User: The target is the putative Se/S carrier protein-like domain-containing protein from Mahella.

Target sequence: MMDRVVVVRSRQQAFALENYLFSRGIKAAIASTPVGLGKGCSLSLWFYAKDTSLVASAIKALGIEIIGIYQKDNLNRWFKVSY

Starting binder: NGYKVSYTEKVVIIDGKEVLLFVNLRVREDSPTEAEARVVVENLNDGELKLVTVDIDPNLPKDVEFEFEGSLYRATIRKVGDTFEADLEQLSPN

Reply: All structures and binding effects here come from computation rather than measurement.

User: The first round changes binder tyrosine 3 to tryptophan and tyrosine 7 to leucine. Tyr3 rests on target Phe22, and Tyr7 hydrogen-bonds to target Gln12. Before I order this, does it hurt binding?

Reply: Yes, predicted binding suffers badly, with no reliable placement on the target. Leucine lacks tyrosine's hydroxyl and tryptophan adds bulk, so either could be responsible.

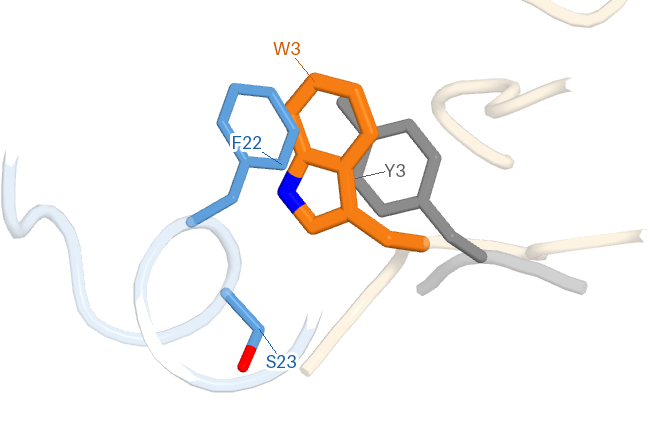
Tyrosine 3 to tryptophan near target Phe22 and Ser23, with the old side chain gray, the new orange and target residues blue. Dashes in these pictures mark polar contacts in a single prediction; the description keeps to bonds found in a majority of the models.

User: Binder Leu20 touches target Arg11, and Leu51 touches target Ile30. Does leucine 20 to isoleucine with leucine 51 to alanine qualify as an improvement?

Reply: It doesn't; predicted binding drops sharply, and the complex is uncertain. Alanine may be too short to reach Ile30, though the substitutions aren't tested separately.

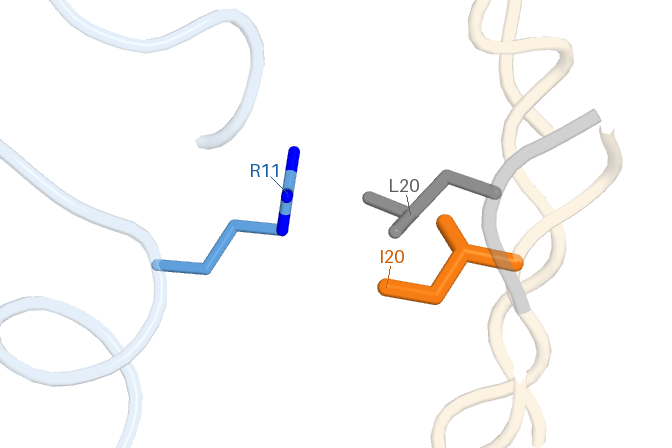
Leucine 20 to isoleucine beside target Arg11.

User: Binder Phe22 lies against target Arg11 and Phe15. Where does phenylalanine 22 to glutamine stand?

Reply: Far behind the parent, the best design so far, with no dependable binding mode predicted. A flexible amide probably cannot replace the ring's broad packing surface.

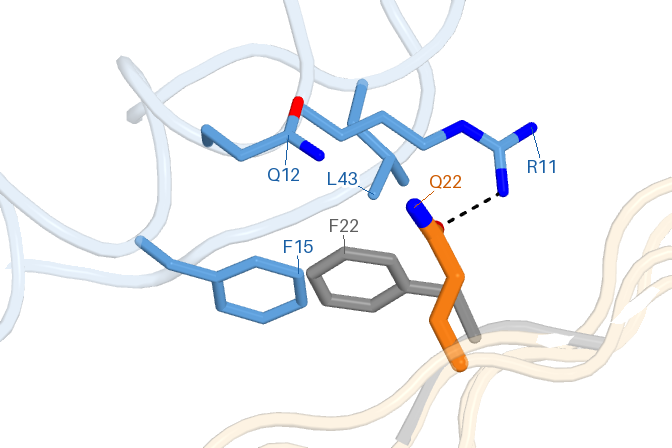
Phenylalanine 22 to glutamine near target Arg11, Gln12, Phe15 and Leu43.

User: Binder Glu9 forms a salt bridge with target Arg11. How would glutamate 9 to glutamine fare?

Reply: Likely worse than the parent. Gln9 only grazes target Arg11 and Gln12, apparently making no good replacement for the salt bridge here.

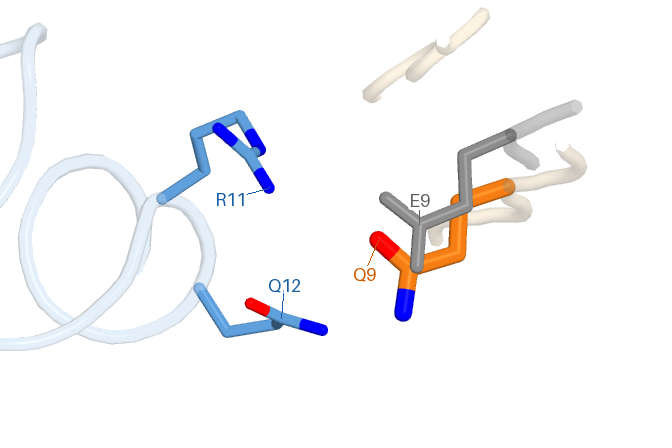
Glutamate 9 to glutamine near target Arg11 and Gln12.

User: Binder Glu42 also pairs with target Arg11, and hydrogen-bonds to target Ser42. Does glutamate 9 to aspartate with glutamate 42 to glutamine make a weaker or stronger partner?

Reply: Weaker, the prediction suggests. Asp9 keeps its salt bridge, while Gln42 keeps only the Ser42 bond, and binder Leu51 leaves target Ile30. The lost charge is a plausible cause, but the shorter aspartate may contribute.

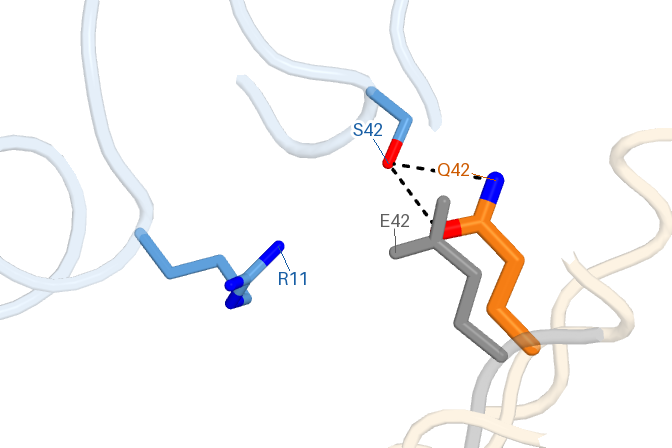
Glutamate 42 to glutamine near target Arg11 and Ser42.

User: Does binder leucine 20 to threonine, at the contact with target Arg11, hurt binding?

Reply: No, it's predicted to be essentially neutral. Thr20 still touches Arg11, so a smaller side chain seems sufficient.

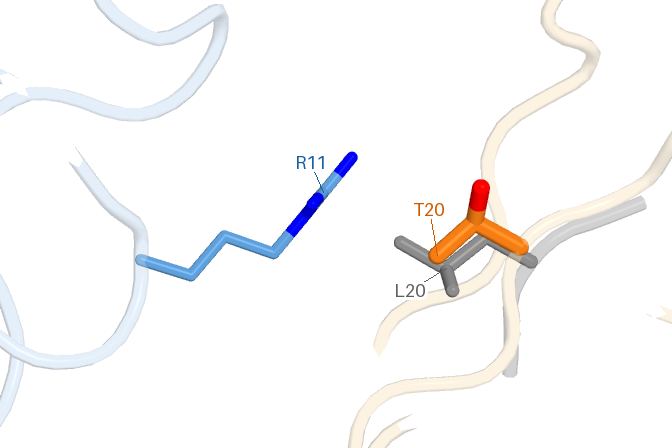
Leucine 20 to threonine beside target Arg11.

User: Does binder glutamate 9 to isoleucine, replacing a salt-bridge partner of target Arg11, improve binding?

Reply: It doesn't; predicted binding falls steeply, with no trustworthy docking. A hydrocarbon side chain offers arginine neither charge nor hydrogen bonds, which probably explains it.

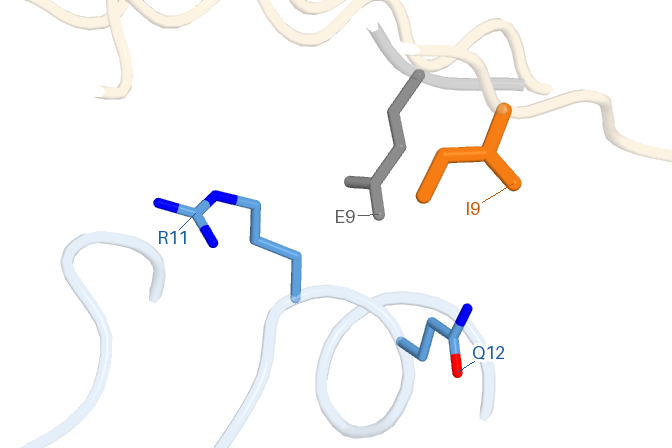
Glutamate 9 to isoleucine near target Arg11 and Gln12.

User: Binder Val5 touches target Asn19, and Leu20 touches target Arg11. Where does valine 5 to isoleucine with leucine 20 to valine stand?

Reply: Ahead in the predictions, so it becomes the parent. Both contacts persist, and binder Phe22 now also meets target Gln12. Both new residues are beta-branched, which suits their strands, but neither can be credited alone.

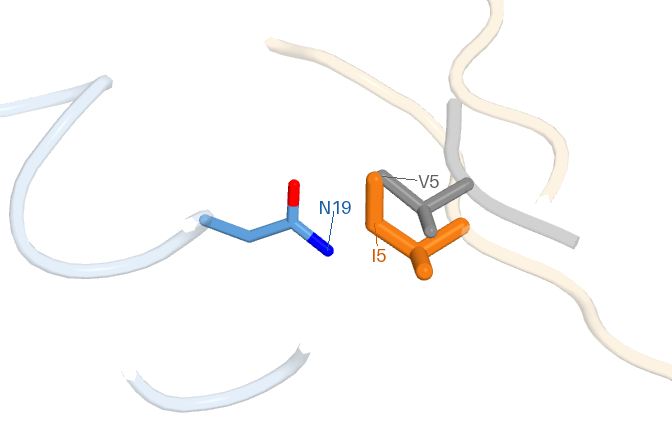
Valine 5 to isoleucine beside target Asn19.

User: Binder Phe22 contacts target Arg11, Gln12 and Phe15. Binder Arg26 forms a salt bridge with target Glu18, hydrogen-bonds to Asn19 and leans on the target's own Phe22. How would phenylalanine 22 to methionine with arginine 26 to glutamate fare?

Reply: Likely far worse, with no credible complex. The pair removes a ring and puts negative charge near Glu18; either could be costly.

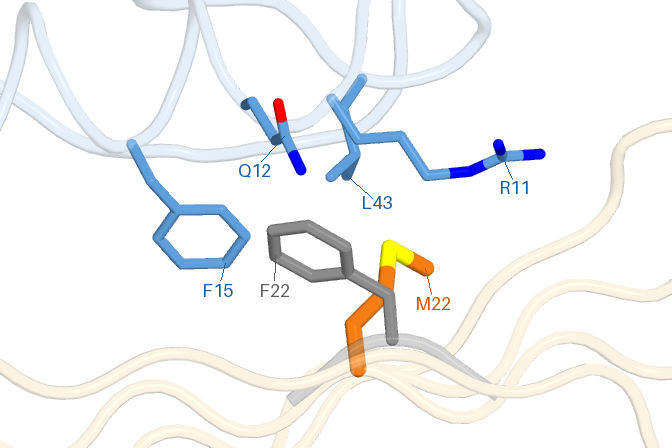
Phenylalanine 22 to methionine near target Arg11, Gln12, Phe15 and Leu43.

User: This round pairs binder tyrosine 7 to lysine with arginine 26 to tyrosine, altering contacts with target Gln12 and around target Glu18. Weaker or stronger?

Reply: Much weaker, it appears, and the modelled arrangement is unreliable. Losing Tyr7's ring or Arg26's charge could explain it.

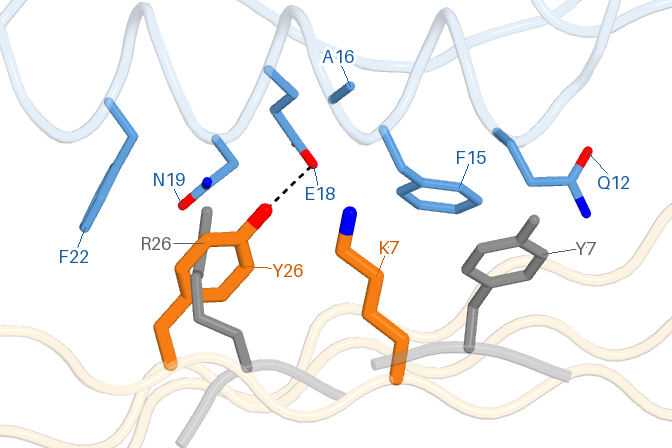
Tyrosine 7 to lysine and arginine 26 to tyrosine near target Gln12, Phe15, Glu18, Asn19 and Phe22.

User: Does binder arginine 26 to tyrosine alone, facing target Glu18, Asn19 and Phe22, hurt?

Reply: Yes, predicted binding suffers heavily, again without a clear placement. This substitution is enough by itself, probably because tyrosine cannot form the Glu18 salt bridge.

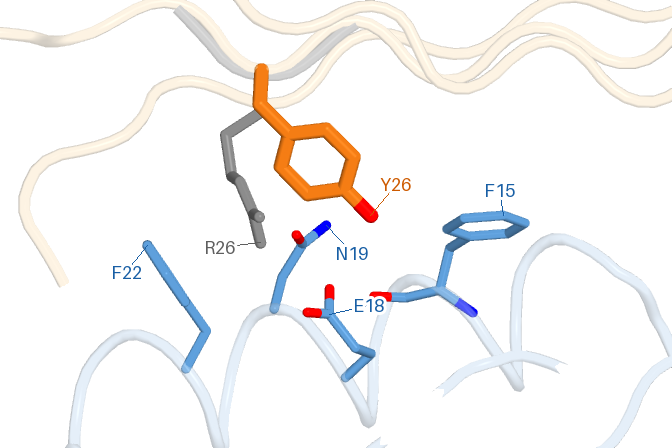
Arginine 26 to tyrosine, laid onto the parent's pose, near target Phe15, Glu18, Asn19 and Phe22.

User: Binder Leu51 sits against target Ile30. Does leucine 51 to serine qualify as a gain?

Reply: It doesn't; predicted binding goes far down, leaving the complex in doubt. Small, polar serine presumably leaves a hydrophobic patch uncovered.

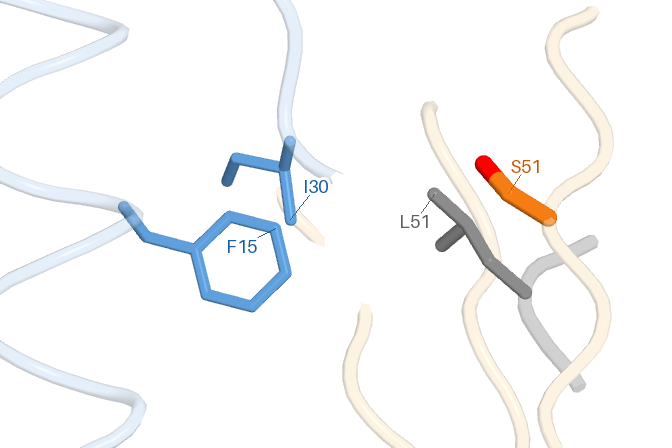
Leucine 51 to serine near target Phe15 and Ile30.

User: Binder Val20 touches target Arg11, and Arg26 pairs with target Glu18. Where does valine 20 to tryptophan with arginine 26 to tryptophan stand?

Reply: Far behind, with no convincing fit predicted. Every replacement of Arg26 so far removes its positive charge, though crowding at position 20 may also matter.

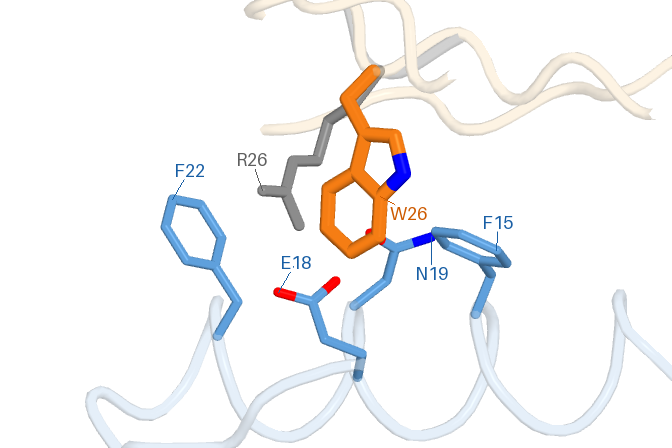
Arginine 26 to tryptophan, laid onto the parent's pose, near target Phe15, Glu18, Asn19 and Phe22.

User: On the current parent, how would binder glutamate 9 to glutamine fare at the salt bridge with target Arg11?

Reply: Likely on par. Gln9 now hydrogen-bonds to Arg11, and binder Ile5 gains target Ala16, while binder Arg26 and Arg38 lose their bonds to target Asn19. Compared with round four, this suggests that a hydrogen bond can stand in for the charge in some backgrounds. The parent keeps Glu9.

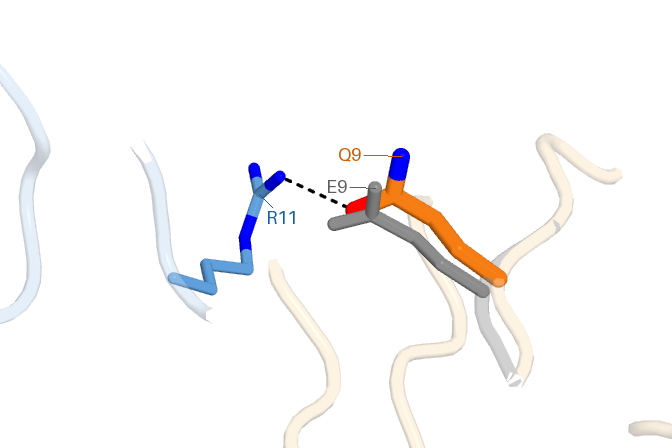
Glutamate 9 to glutamine beside target Arg11.

User: Binder Phe22 spans target Arg11, Gln12 and Phe15. Is phenylalanine 22 to asparagine a weaker or stronger partner?

Reply: Much weaker, by prediction. Asn22 reaches only Arg11. Binder Tyr7 picks up target Phe15, but binder Val40 loses it. The large ring seems necessary to fill this space.

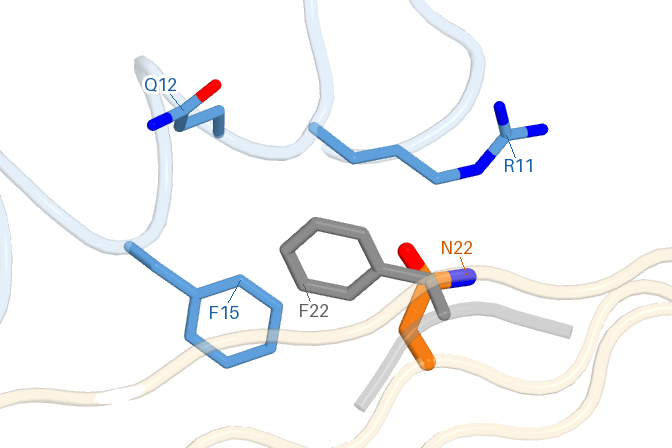
Phenylalanine 22 to asparagine near target Arg11, Gln12 and Phe15.

User: Does binder leucine 51 to isoleucine, at the contact with target Ile30, hurt?

Reply: No, it's predicted to help, and it is carried forward. Ile51 keeps Ile30 and adds target Leu43, so its branching apparently fits this hydrophobic patch better.

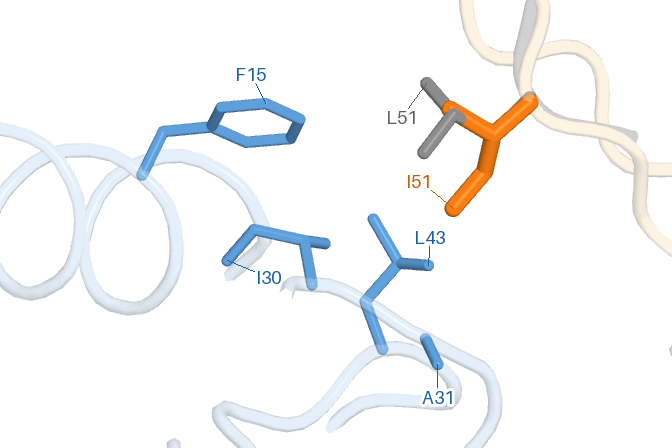
Leucine 51 to isoleucine near target Phe15, Ile30, Ala31 and Leu43.

User: Binder Leu72, on the sixth strand, makes no lasting target contact. Does leucine 72 to lysine qualify as an improvement?

Reply: It qualifies; predicted binding goes up, and it is kept. Lys72 makes no lasting contact either, but binder Tyr7 gains packing against target Phe15 and a hydrogen bond to the backbone of target Ala16. The contacts don't explain how the substitution causes this.

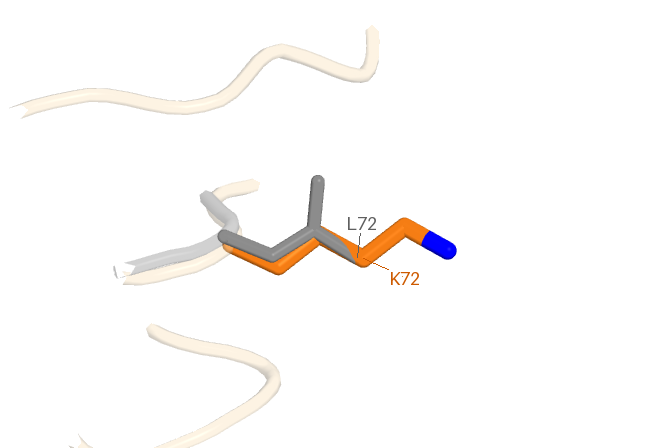
Leucine 72 to lysine, with no target residue close enough to draw.

User: Which design is best overall, and what does this target want?

Reply: The best carries Ile5, Val20, Ile51 and Lys72. It is predicted to bind far better than the starting binder, with a confidently modelled interface.

Final binder: NGYKISYTEKVVIIDGKEVVLFVNLRVREDSPTEAEARVVVENLNDGELKIVTVDIDPNLPKDVEFEFEGSKYRATIRKVGDTFEADLEQLSPN

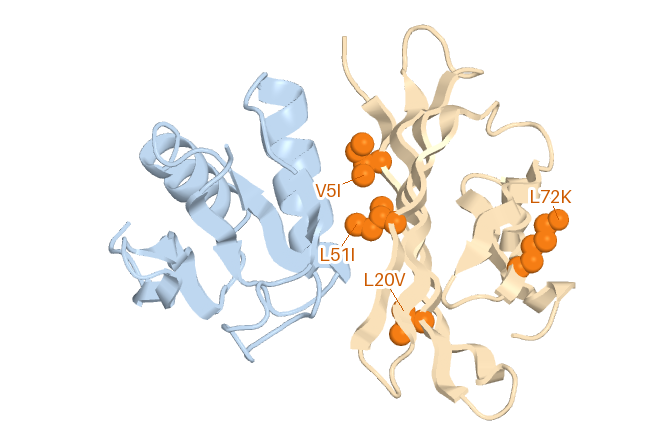
The final complex, with the target pale blue, the binder pale orange and side chains that differ from the start as orange spheres.

The predictions favor binder strands that combine hydrophobic packing with complementary charges. Around target Phe15, they favor an aromatic ring at binder position 22, supported by Tyr7, Asn24 and Val40. Against target Ile30 and Leu43, position 51 wants a sizeable hydrophobic residue, isoleucine being the best tried. Beside target Glu18 and Asn19, they favor Arg26, accompanied by the untested Arg38.

Target Arg11 is best met by Glu9 and Glu42, although Gln9 is tolerated in one background. Ile5 and Val20 are favored as a pair, and Lys72 helps from outside the interface. The predictions argue against small or polar residues at binder positions 22 and 51, a hydrophobic residue at 9, and giving up the arginine at 26.